Mutational analysis of a minibinder against a Gemmata lipocalin-like domain

The starting design was a helical minibinder of 72 residues that rested its third and fourth helices against a lipocalin-like domain-containing protein from Gemmata. Every structure and binding outcome described here was computed; none was measured.

Target sequence: MRRTLGTGLVVALLVLATGCGKKADPPRSESLEGTWLLVQLEAGGAVQDKYVSAMPEGEKTIKITANQLTFPGGNKDAPLSYTLDSSKSPNEIDMNGTNPNGQSEKMYGVCKLEGDKLTICAAKSENPADRPKEFKTSATVQALLMVFEKK

Starting binder: NPAIEDVKRQLAQLERENAKTFARVKAEAREKGLNKEEFHIAMVRALAKDNQIAMPQAVILVAILEQLEAQQ

This is the structural model for those sequences.
Amino acid sequence: MRRTLGTGLVVALLVLATGCGKKADPPRSESLEGTWLLVQLEAGGAVQDKYVSAMPEGEKTIKITANQLTFPGGNKDAPLSYTLDSSKSPNEIDMNGTNPNGQSEKMYGVCKLEGDKLTICAAKSENPADRPKEFKTSATVQALLMVFEKK
Amino acid sequence: NPAIEDVKRQLAQLERENAKTFARVKAEAREKGLNKEEFHIAMVRALAKDNQIAMPQAVILVAILEQLEAQQ
Repeated sequence: MRRTLGTGLVVALLVLATGCGKKADPPRSESLEGTWLLVQLEAGGAVQDKYVSAMPEGEKTIKITANQLTFPGGNKDAPLSYTLDSSKSPNEIDMNGTNPNGQSEKMYGVCKLEGDKLTICAAKSENPADRPKEFKTSATVQALLMVFEKK
Repeated sequence: NPAIEDVKRQLAQLERENAKTFARVKAEAREKGLNKEEFHIAMVRALAKDNQIAMPQAVILVAILEQLEAQQ
């Protein structure tokens, strides 16, 4: 009795059929890519809604690529580079850029993606130990918390 | 409180580095009769523009100012 080697190719077709049958997009929990709208800002231990409400709509919208982002109202020609460590809980995000004076800027943060809601909490520091441990800011650290909704 | 003294040093440096920005926004506030919230919004916009930084970064700077104002 021969083994059906054509069945091995049908197994490859079954693999394709298994992949083809997806009825819903995969969860986006591991990817920050997309177009995002700033909906909430915290700094100095307080919600700063007045500044978000005062922004033009186009400045609240940012694009995040696989390795770059800009902050709301930031220079889109000089994005920050970022790396994501999704092995940590909360996930860790490191952001690096150059300000208009040519000086290096570093921010160490945490992020979470909850459906179409992205929260980033980060401290401006050269020291990774200044990374926020939770999603809040304080009066004494140059840190910000931004909440985005997917566009 | 050493943390408060550090914030005070940061504010003093902010004001020194941005003296023209502060003077311009304070003059605008007097001329237009801006309330405290309007003044802070104008300050955030002016700091963001003059330092060429994003809005959330400028909000950090003004949040330091607001905290010290609240401690008086």

On the binder's third helix, His40, Ile41 and Val44 gathered around target Tyr51. Its fourth helix ran past target Phe71, Leu41 and Leu144, and its Glu66 formed a salt bridge with target Lys50. Each mutant was compared with the parent sequence, the best design up to that point. Below, mutated residues belong to the binder and their partners to the target.

In V7T/V44Y, Val7 had grazed Ala139 and Val44 had rested on Tyr51. The mutant was predicted to bind far less tightly than the parent sequence. No reliable pose emerged, possibly because a rigid ring at position 44 crowded Tyr51.

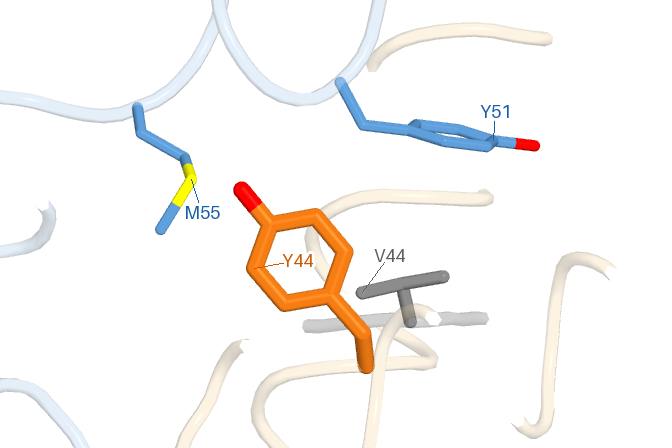
V44Y near target Tyr51 and Met55, with the old side chain gray, the new one orange and target residues blue. Throughout, dashed lines are the polar contacts of just the one model drawn; the text goes by what most predictions agree on, which may be fewer bonds.

Q10T/V44W replaced the same valine along with Gln10, which had hydrogen-bonded to Gln142. Predicted recognition of the target deteriorated sharply. Again the binder could not be placed with confidence, consistent with a poor fit for aromatics at position 44, although removing Gln10 may have contributed.

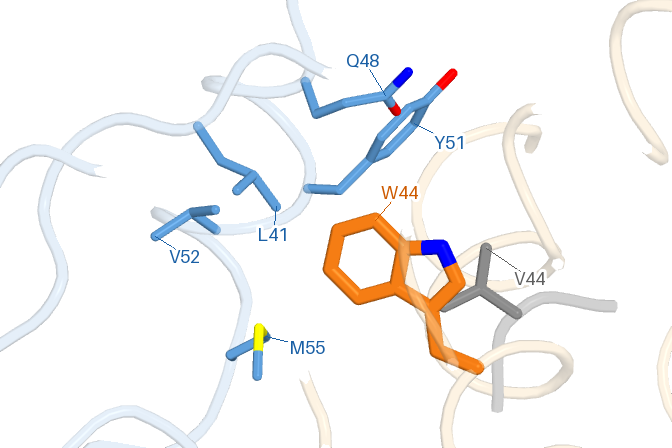
V44W near target Leu41, Tyr51 and Met55.

V44I/N51I/Q67I altered Val44, Asn51 at the edge of Pro100, and Gln67, which had lain against Ala139. The modelled complex was much weaker. Ile44 kept Tyr51 and Ile67 met Ala46, but the binder shifted, and its Pro56 left target Pro72. No single mutation could be blamed.

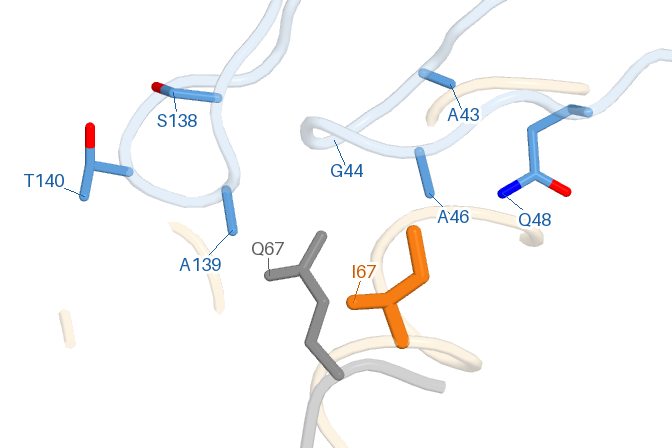
Q67I near target Ala46 and Ala139.

V44I/V59Y combined the same isoleucine with a change at Val59, which had nestled among Leu41, Gln48 and Tyr51. This was a large downgrade in predicted binding. Tyr59 touched Leu41 and Val52 in a displaced pose, suggesting that the ring was too large for the valine's site, although V44I remained a suspect.

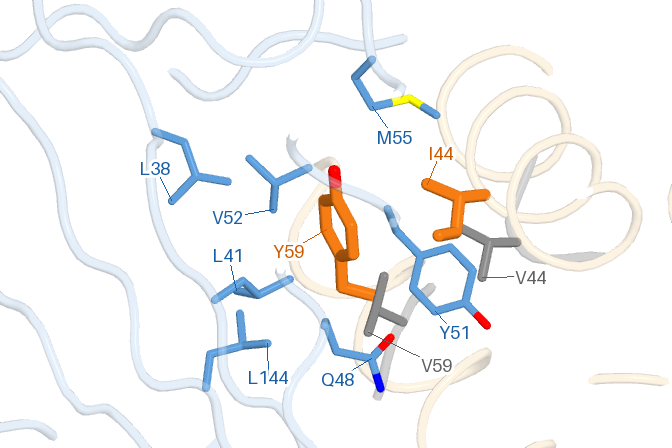
V59Y and V44I near target Leu41, Tyr51 and Val52.

In I53F/Q67R, Ile53 had only brushed Gly73, while Gln67 had contacted Ala139. The mutant was predicted to bind far more tightly and became the parent sequence. The binder repositioned, seating Phe53 in a pocket formed by Phe71, Leu80, Asn96, Gly97, Glu105, Lys106, Met107 and Lys124. Arg67 hydrogen-bonded to the Gly44 backbone, and binder Arg45 paired with target Glu59. Burial of the flat, nonpolar ring was the likeliest source of the gain, though it was not tested alone.

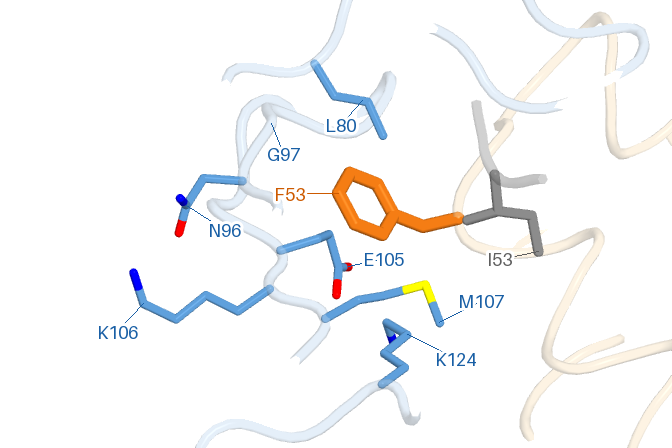
I53F near target Leu80, Gly97 and Met107, with the old binder laid onto the new pose.

K49S/D50F/N51L replaced Lys49, now salt-bridged to Glu59, and Asp50 and Asn51, which had bordered Pro100. Predicted recognition fell steeply, and no dependable pose was found. Losing the charge pair or making the turn between helices more hydrophobic could have been responsible.

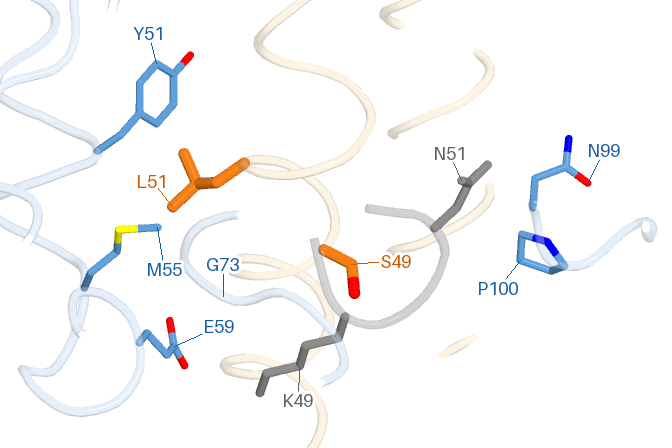
N51L and K49S near target Glu59 and Pro100, with the mutant laid onto the earlier pose.

I41P/A48L changed Ile41, which had spanned Lys50, Tyr51 and Ala54, and Ala48, which had sat against Gly73. The complex was computed to be far weaker. Pro41 retained only Lys50, while Leu48 reached Pro72 as well as Gly73. Proline probably gave up useful nonpolar contact and, lacking a backbone amide hydrogen, strained the helix.

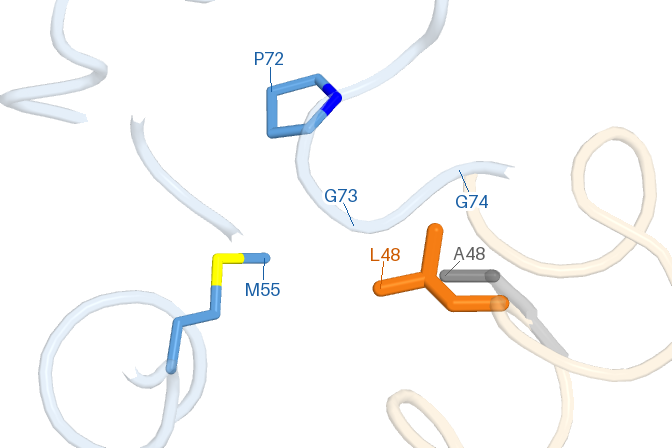
A48L near target Pro72 and Gly73.

V44M/F53E/I64H targeted Val44 on Tyr51, Phe53 in its pocket, and Ile64, which had covered Ala139 and Gln142. The result was a downgrade in predicted binding. Met44 kept Tyr51, but His64 hardly reached Ala139. Glu53 hydrogen-bonded to the Thr98 backbone while losing Phe71 and Met107, so a carboxylate appeared to be a poor substitute for the ring.

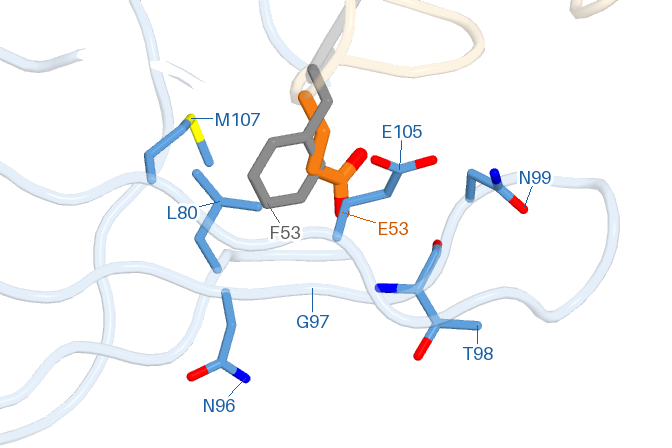
F53E near target Leu80, Thr98 and Met107.

R45M/A48N replaced Arg45, a salt-bridge partner of Glu59, and Ala48 beside Gly73. The mutant was expected to bind about as tightly as the parent sequence and was not retained. Met45 lay against Tyr51 and Met55, and Asn48 hydrogen-bonded to the Pro72 backbone. Either the salt bridge mattered little or these contacts offset its loss.

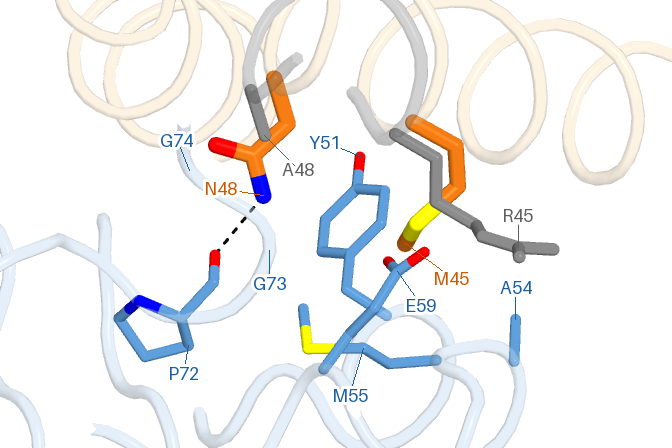
A48N and R45M near target Tyr51, Glu59 and Pro72.

F53I/I64Q returned the pocket residue to isoleucine and replaced Ile64 over Ala139 and Gln142. Predicted recognition deteriorated greatly. Neither new side chain held a stable contact, and the binder moved, regaining some contacts of the starting design. Because Arg67 was still present, this supported Phe53 as the anchor, although I64Q confounded the comparison.

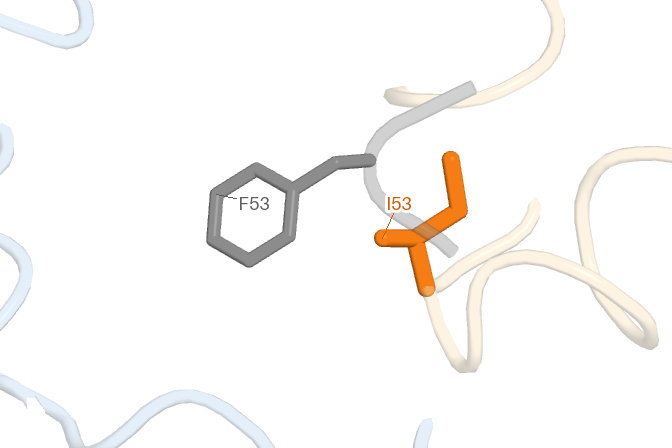
F53I, with the old binder laid onto the new pose and no target residue close enough to draw.

In E37H/V44R/Q57R, the original residues had touched Lys50, Tyr51 and Lys124, respectively. The modelled complex was about as tight as before, and the parent sequence was kept. His37 disengaged and binder Glu66 lost its bridge to target Lys50, while both arginines preserved their predecessors' contacts. Position 44 could thus accept a long side chain, perhaps because it was flexible.

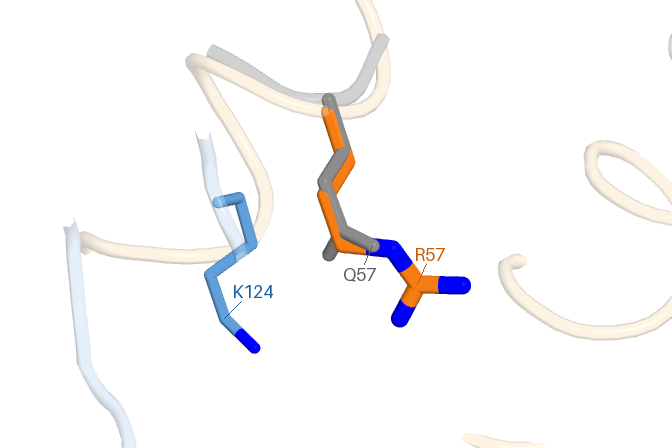
Q57R beside target Lys124.

K49R/P56K altered Lys49, paired with Glu59, and Pro56, which had fitted against Phe71, Met107 and Leu144. Predicted binding suffered a large downgrade. Arg49 merely skimmed Glu59 despite keeping the charge, and Lys56 lost Phe71. A charged chain probably suited this nonpolar patch less well than compact proline.

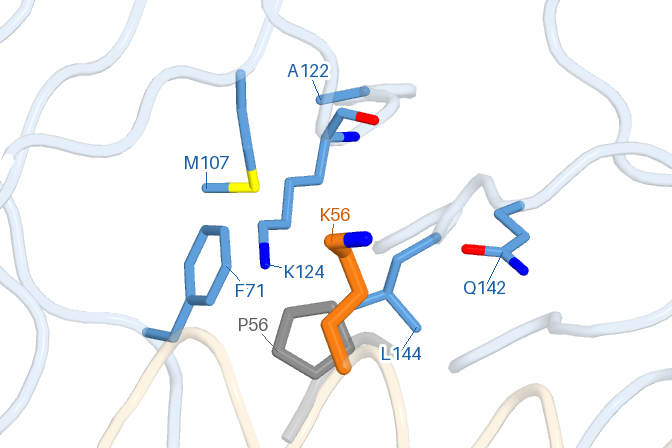
P56K near target Phe71, Met107 and Leu144.

I41D/A48N changed Ile41, on Lys50, Tyr51 and Ala54, and Ala48, on Gly73. The mutant was predicted to bind far less tightly and yielded no credible pose. Since A48N had been tolerated alongside R45M, the likelier cause was aspartate, whose charge would be costly to bury against Tyr51.

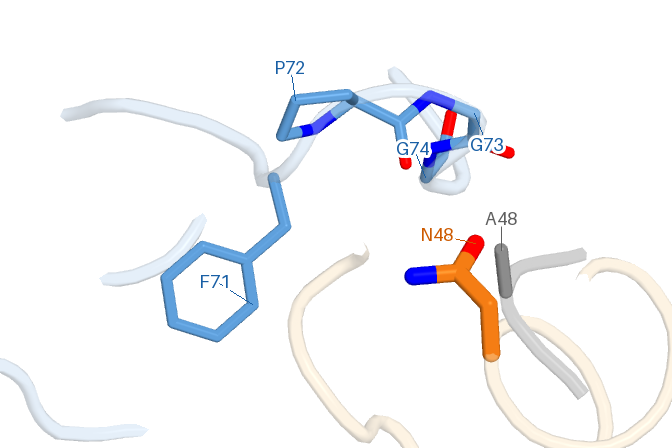
A48N near target Pro72 and Gly73, with the mutant laid onto the earlier pose.

H40F/I41V/R45K replaced His40 at the fringe of Tyr51, Ile41 on the same helix of the target, and Arg45 opposite Glu59. Predicted recognition continued essentially unaltered, and the mutations were not kept. Phe40 found no lasting partner and Lys45 only grazed Glu59. Val41 still covered Tyr51 and Ala54, suggesting that a smaller aliphatic residue sufficed.

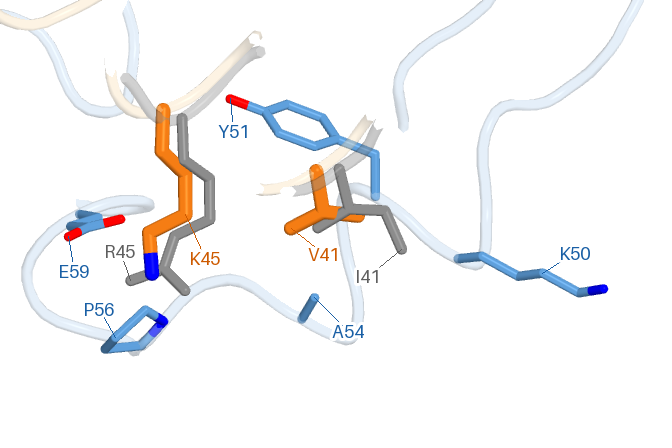
I41V and R45K near target Tyr51, Ala54 and Glu59.

In L34F/E37D/R67F, Leu34 had made no persistent contact, Glu37 had leaned on Lys50, and Arg67 had hydrogen-bonded to the Gly44 backbone. The complex was predicted to be tighter, and this mutant became the parent sequence. Asp37 formed a salt bridge with Lys50, Phe67 settled on Ala139, and Phe34 stayed off the target. Binder His40 also engaged target Lys50 and Tyr51. Better organization around Lys50 and added nonpolar contact may both have helped.

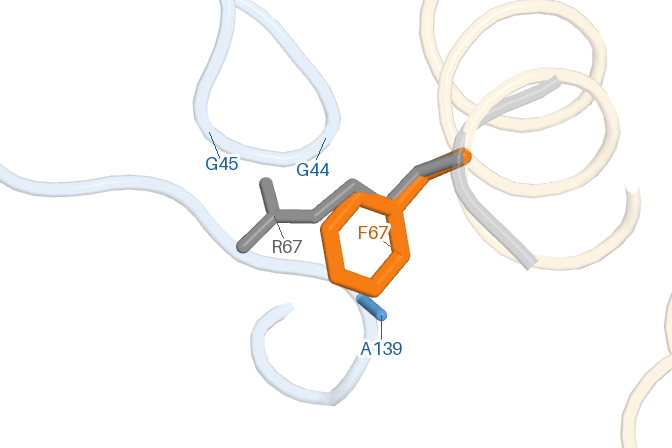
R67F near target Gly44 and Ala139.

E17D/D37I/E66Y changed Glu17, marginally near Asn101, and both acids that had paired with Lys50. This amounted to a severe downgrade in predicted binding, with no trustworthy pose. Earlier mutants had tolerated the absence of these bridges, so the cause may have been surrounding the lysine with bulky, largely nonpolar groups.

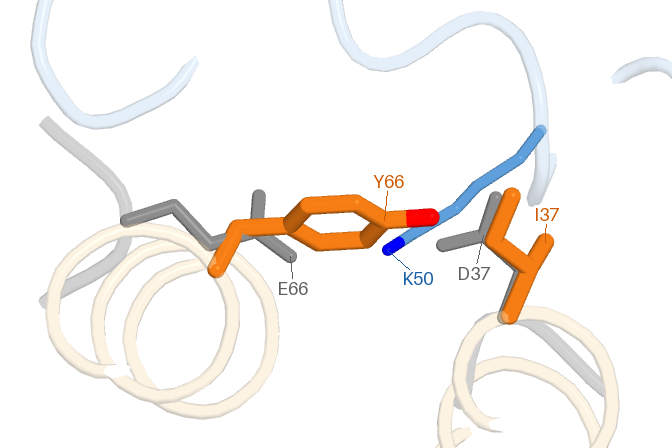
E66Y and D37I around target Lys50, with the mutant laid onto the earlier pose.

P56E/L61V/E66P altered Pro56 on its nonpolar patch, Leu61 at the margin of Gln142, and Glu66 opposite Lys50. The mutant was expected to bind much less tightly. Glu56 hydrogen-bonded to the Lys124 backbone but lost Phe71, and neither Val61 nor Pro66 held a contact. Charge at position 56 and a helix-disrupting proline were both plausible causes.

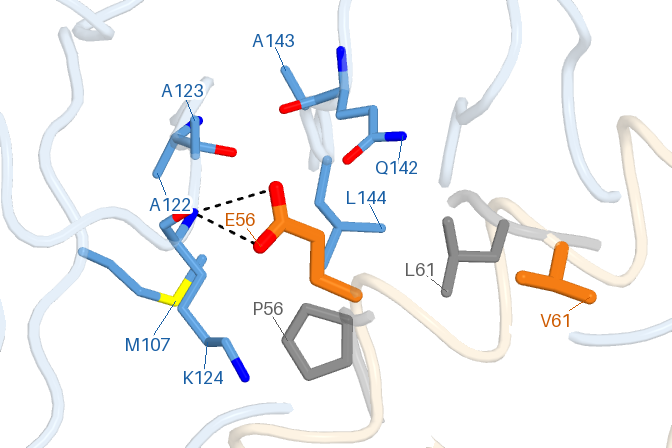
P56E and L61V near target Met107, Lys124 and Gln142.

D37N/I60V neutralized Asp37 opposite Lys50 and shortened Ile60, which had rested on Gln142, Ala143 and Leu144. Predicted recognition was about unchanged, and the parent sequence stood. Asn37 hydrogen-bonded to Lys50 and Val60 kept the same partners, suggesting that neither the charge nor the extra carbon was essential.

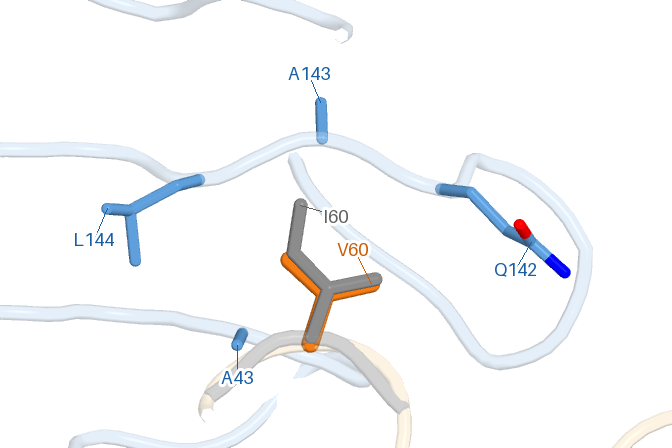
I60V near target Gln142, Ala143 and Leu144.

The best design overall carried L34F/E37D/I53F/Q67F. It had a confidently modelled interface and was predicted to bind far more tightly than the starting design.

Final binder: NPAIEDVKRQLAQLERENAKTFARVKAEAREKGFNKDEFHIAMVRALAKDNQFAMPQAVILVAILEFLEAQQ

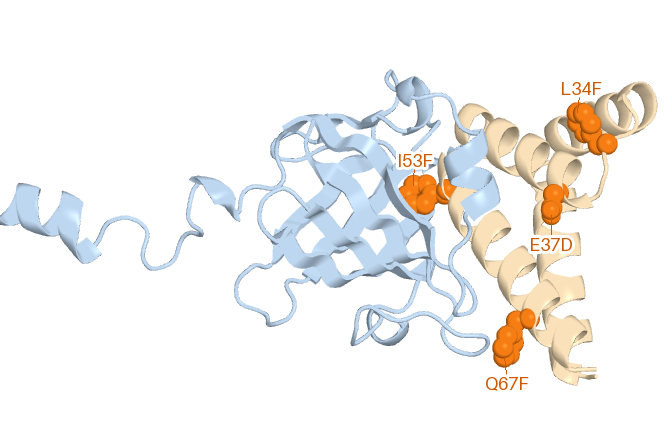
The final complex, with the target pale blue, the binder pale orange and side chains that differ from the start as orange spheres.

The predictions favored, above all, phenylalanine at binder position 53, filling the target pocket around Phe71, Leu80 and Met107, with binder Pro56 on the adjoining nonpolar patch. They favored compact aliphatic residues at binder positions 41, 44 and 59 around target Tyr51, though arginine was tolerated at 44, and at 60 and 64 along the target surface from Ala139 to Leu144. Binder Phe67 extended that contact. Target Lys50 was best served by polar partners, namely binder Asp37 or Asn37, His40 and Glu66. Opposite target Glu59, binder Arg45 appeared replaceable, whereas both mutants that changed Lys49 fared badly.

The predictions disfavored mutants with aromatics at binder positions 44 or 59, isoleucine at 44, charges at 41, 53 or 56, prolines at 41 or 66, or nonpolar groups flanking target Lys50. Because mutations were always made in combination, these preferences remained inferences.